Student: The target is transaldolase: MTASSSKGANPLRGLASVQQSPWLDFIRRSFVEDGSLARLVQDDDIRGVTSNPAIFQKAMGEGTEYDAQIRDVLAHDNVSPGALYEKLAVRDIKTAAHVLAPVYEATHKKDGFVSLEVSPYLARDEKGTAHEAARLWADVTEPNLMIKIPATPESIPAIRETIAAGINVNVTLIFALSAYKAVVDAWLSGA

The starting minibinder is: RRRELERAARELEPALRALDEALRRLAEGEISAEEFLRELREVARRYVREEDIEIQAAVTPDGMSVTLKYGGVIFRSLEEIERR

Co-folded model of the target and the binder:
Amino acid sequence: MTASSSKGANPLRGLASVQQSPWLDFIRRSFVEDGSLARLVQDDDIRGVTSNPAIFQKAMGEGTEYDAQIRDVLAHDNVSPGALYEKLAVRDIKTAAHVLAPVYEATHKKDGFVSLEVSPYLARDEKGTAHEAARLWADVTEPNLMIKIPATPESIPAIRETIAAGINVNVTLIFALSAYKAVVDAWLSGA
Amino acid sequence: RRRELERAARELEPALRALDEALRRLAEGEISAEEFLRELREVARRYVREEDIEIQAAVTPDGMSVTLKYGGVIFRSLEEIERR
């Protein structure tokens, strides 16, 4: 991938003329640390990042870039595989949030977000989802974080509660108009 | 990554224009949420496979915006629905 100063013909830069902001659905340790994300933000107007457990699990299984943190965590704690996964993912999310912070500030907090998804095992667990959203928000502590929550019927009350707490939310899997309406209603009532 | 992003942007440009226009009409009360989503899905189907598109929302205390996922790229509308 080459950085380019000739952004006038770049279709990603043209998205602003149609009121669109491009986000990348990809993350891993090397990408957020070696300047690759920063170059996409600078040269291609990438203004956000999303993630999911599958993206992280693939990244953690394919290389050695997480080995140092894994060894450090295991030297100091007896953690479950899930807790280890979360520590690894949270570090990448924090790093990406810092890379995107200039976008967040330049857009007056309107863009420049990084999203981190609640566990997919909580998709039908309203209270578990709400608790995990608040916990992840407090653990990451970056103002440009979004907590990603699927739009299942069970998650709608959790989405409302999370929005009411002032937490940014990325609502996914809106497959029906009734789900979209429920999200809008949750947003209006949770504020 | 760059070529993938550029391809997605070109393929979805007509749908993204329809999203922007429909979102404006929704925010002004001219169409319902049902009409909005039906219109966008129909336009998107014309230009890309329906199963390759996922509708999402980005919500902050200040507003709500619609996002469309296609492949590895998410296109977020800068037009927000704000509280009144």

Tutor: All structures and binding outcomes here are computed, not measured.

Student: What about R to F at position 76 and R to L at position 83?

Tutor: Binder R76 pairs with target S21 and D111 and contacts W23 and K110; binder R83 meets target W187 and A191. Computed binding goes down. No reliable pose emerges, so blaming the lost D111 salt bridge is a guess.

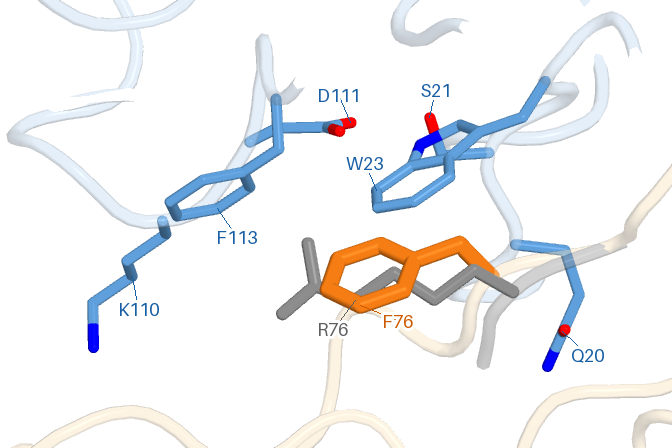
R to F at position 76, old side chain gray and new orange, with target residues including W23 and D111 in blue. In every panel, a dashed line is a polar contact in that particular model; some don't hold up in repeat predictions, and the text doesn't count them.

Student: And R to M at position 1 with E to I at position 79?

Tutor: Binder R1 rests on target F26, and E79 grazes target Q19. The predicted effect is positive, and both enter the parent sequence. M1 adds target L24, while I79 settles against Q19. Uncharged side chains may pack better here.

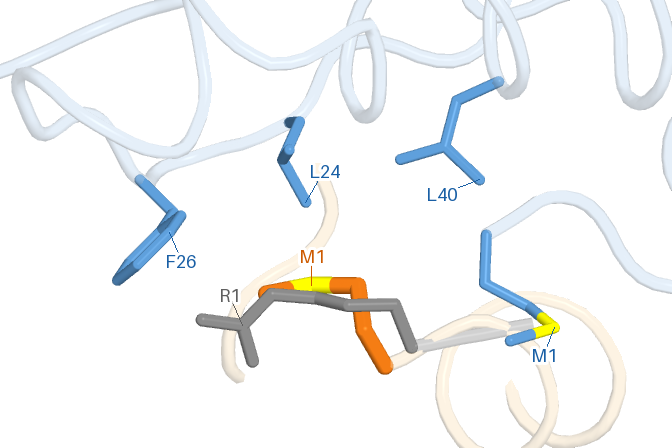
R to M at position 1, near target L24, F26 and L40.

Student: L to R at position 37, with E to N at position 82?

Tutor: Binder L37 lies against target L177 and Y180; E82 skims target W187. This mutant is a poorer predicted binder. Its placement is uncertain, but that hydrophobic patch may resist charge.

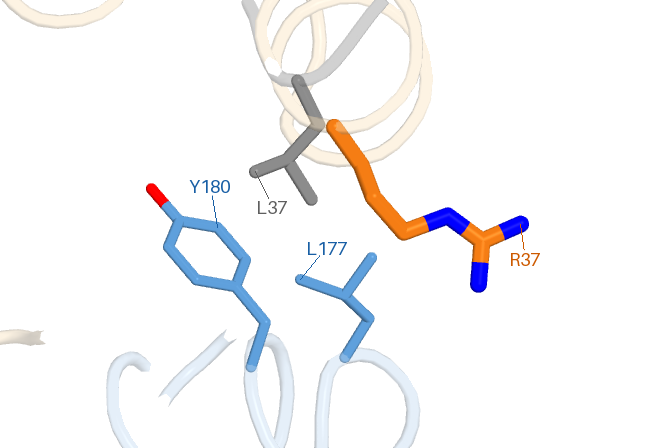
L to R at position 37, near target L177 and Y180.

Student: R to H at position 2, with E to G at position 82?

Tutor: Binder R2 forms a salt bridge with target D44; E82 skims target W187. Computed binding holds level, so the parent sequence stays. H2 hydrogen-bonds to D44, perhaps compensating for the bridge.

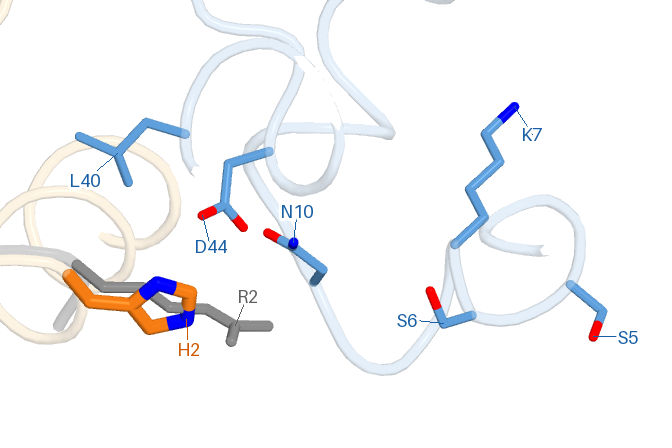
R to H at position 2, near target L40 and D44.

Student: How about E to D at position 54 and L to F at position 78?

Tutor: Binder E54 touches target L173, and L78 runs along target Q19 to S21. The pair is predicted to weaken binding. Without a dependable pose, the cause is unclear.

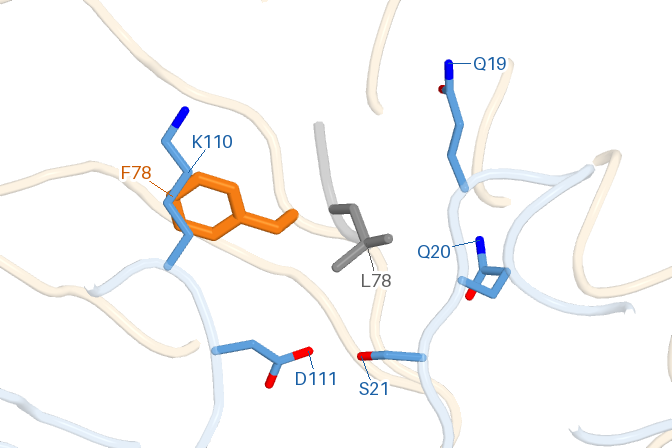
L to F at position 78, near target Q19, Q20 and S21.

Student: R to V at position 2, with Q to R at position 56?

Tutor: Binder R2 pairs with target D44, and Q56 meets target T172. The predicted effect is negative. V2 loses the salt bridge, while R56 approaches positively charged target K148; either could hurt.

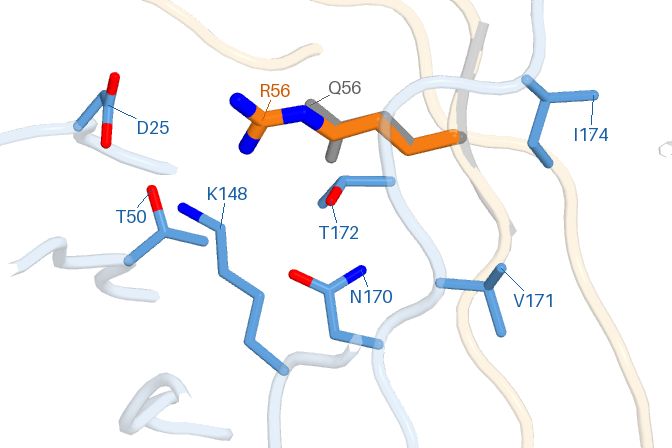
Q to R at position 56, near target K148 and T172.

Student: A to T at position 9, with R to V at position 76?

Tutor: Binder A9 touches target P11; R76 engages target S21, W23, K110 and D111. Predicted binding is much the same, and neither is kept. T9 adds target L15. V76 retains the S21 backbone bond and W23 contact, suggesting the D111 bridge is dispensable.

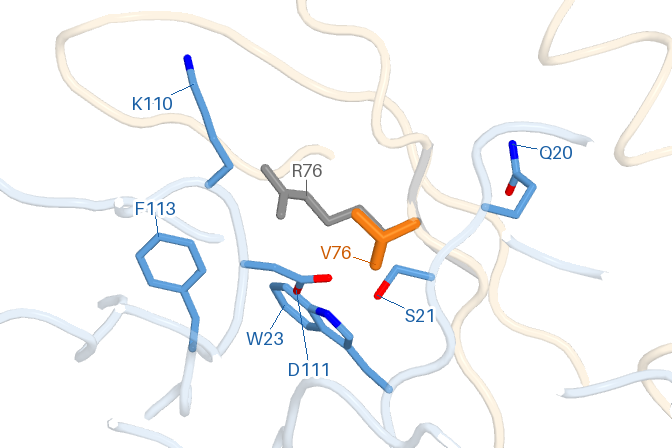
R to V at position 76, near target S21, W23 and D111.

Student: What about R to A at position 10 and I to L at position 55?

Tutor: Binder R10 leans on target P11, and I55 meets target I174 through side chain and backbone. The predicted effect is neutral, leaving the parent sequence in place. Those contacts all survive, which probably explains it.

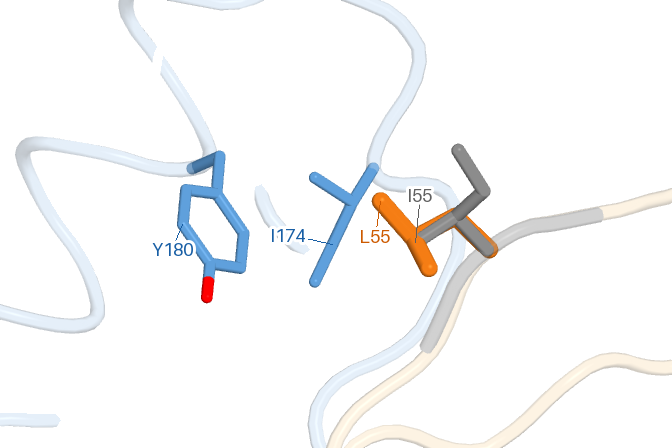
I to L at position 55, near target I174 and Y180.

Student: A to E at position 9, with L to Y at position 26?

Tutor: Binder A9 touches target P11; L26 has no lasting target partner. Computed binding goes down. E9 loses P11, binder L5 loses target L12 and L24, and Y26 only brushes target V184. Glutamate may unsettle the helix on this nonpolar surface.

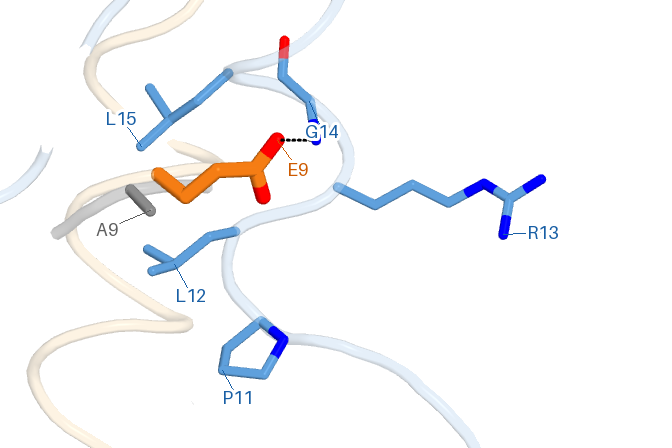
A to E at position 9, near target P11, L12 and L15.

Student: Q to R at position 56, now with G to R at position 72?

Tutor: Binder Q56 meets target T172, and G72 shares a backbone hydrogen bond with target D25. Computed binding goes up sharply, and both join the parent sequence. R72 keeps that bond and reaches target F26, while R56 again sits near target K148. The added packing may drive the gain, though neither change is tested alone.

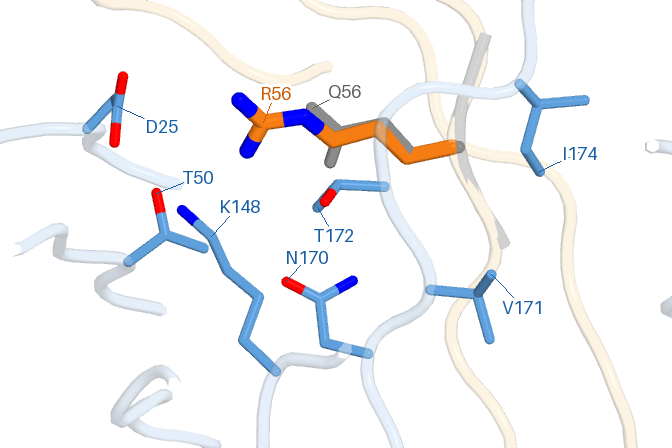
Q to R at position 56, near target D25, K148 and T172.

Student: And A to S at position 33 with R to G at position 41?

Tutor: Binder A33 touches target Y180; R41 hydrogen-bonds to the backbone of target F175. Computed binding hardly moves, so neither is adopted. Both contacts disappear, suggesting they are not essential.

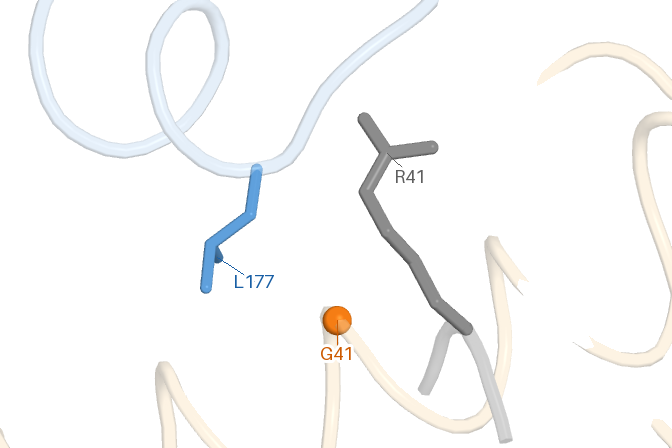
R to G at position 41, near target L177, with the old binder overlaid on the new pose.

Student: I to L at both positions 55 and 79?

Tutor: Binder I55 pairs with target I174, and I79 rests on target Q19. This mutant is a far better predicted binder and becomes the parent sequence. L55 loses its backbone bond but touches both I174 and target Y180; L79 keeps Q19. Packing may improve, but L55 also appears in an earlier neutral mutant, so it cannot take sole credit.

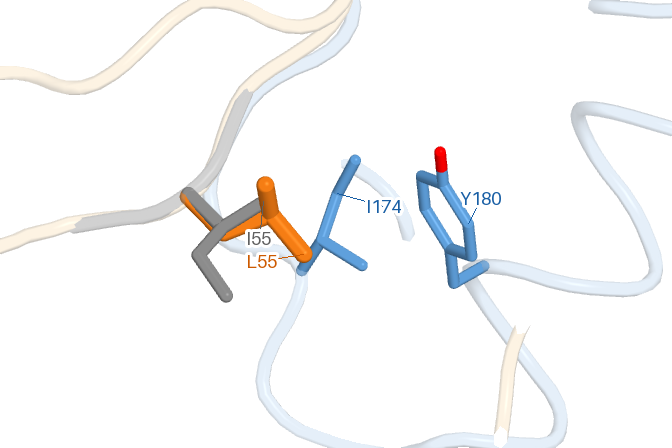
I to L at position 55, beside target I174 and Y180.

Student: L to I at position 5, with V to A at position 59?

Tutor: Binder L5 nestles among target L12, L24 and L40; V59 contacts target I163 and W187. The predicted effect is strongly negative. I5 keeps its partners and adds target I46, whereas A59 retains only the backbone bond to target V169. Alanine probably leaves a hydrophobic gap.

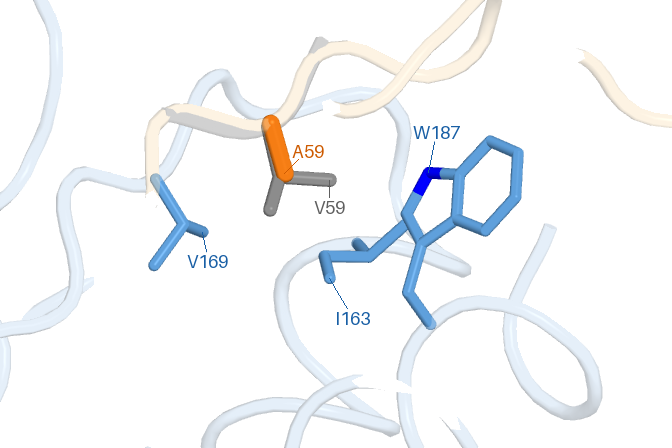
V to A at position 59, near target I163, V169 and W187.

Student: How about V to R at position 48 and E to R at position 82?

Tutor: Binder V48 makes no consistent target contact, and E82 grazes target L188. The pair is predicted to weaken binding greatly. R48 finds no partner, while R82 nears target K110, suggesting charge repulsion.

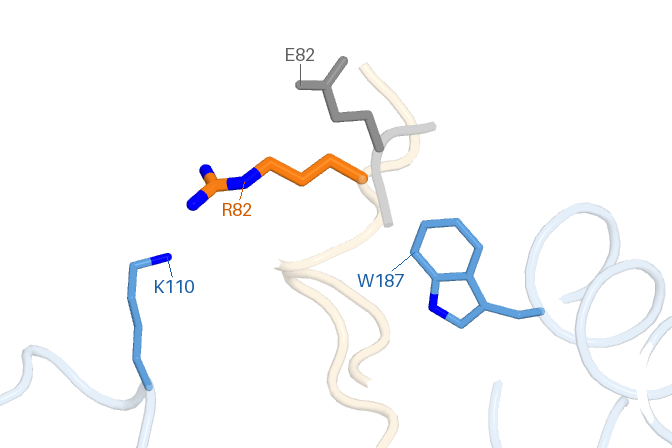
E to R at position 82, near target K110 and W187.

Student: L to V at position 19, with A to R at position 33?

Tutor: Binder L19 lacks a regular target partner; A33 touches target Y180. Computed binding goes down. R33 meets target L188 instead, and distant binder M1 loses target F26, so the binder may have shifted.

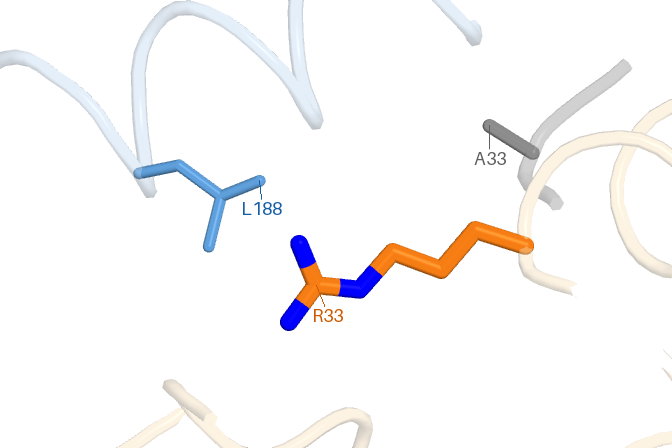
A to R at position 33, near target L188, with the old binder overlaid on the new pose.

Student: Which design comes out best?

Tutor: The one carrying M1, L55, R56, R72 and L79, a far better predicted binder than the start: MRRELERAARELEPALRALDEALRRLAEGEISAEEFLRELREVARRYVREEDIELRAAVTPDGMSVTLKYGRVIFRSLLEIERR

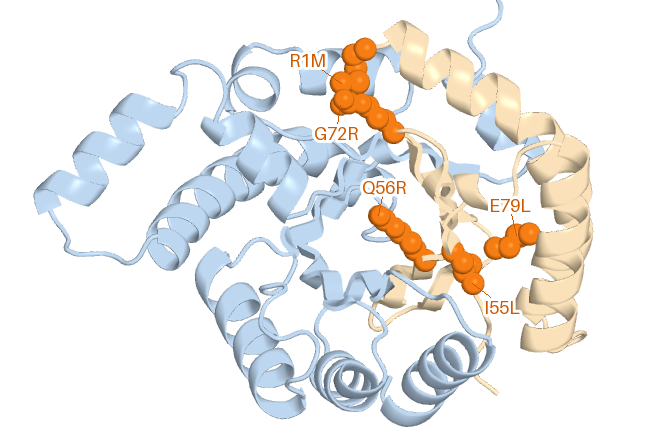
The final complex, target pale blue and binder pale orange, with changed side chains as orange spheres.

Student: What does this target want?

Tutor: The predictions favor backbone pairing, from binder A57 and V59 to target V171 and V169, and from binder R72, I74, R76 and L78 to target D25, W23, S21 and Q19.

Around that, they favor hydrophobic binder side chains: L5 against target L12 and L24, L37 against L177, L55 against I174 and Y180, and V59 against I163 and W187. Long side chains at binder positions 1 and 72 appear to suit target F26, leucine at 79 suits target Q19, and a hydrogen-bond donor at 2 suits target D44.

Since the changes come in pairs, the cautions are tentative: in the binder, avoid shrinking 59, adding charge at 9 or 37, adding bulk at 33 or 78, and making 82 positive.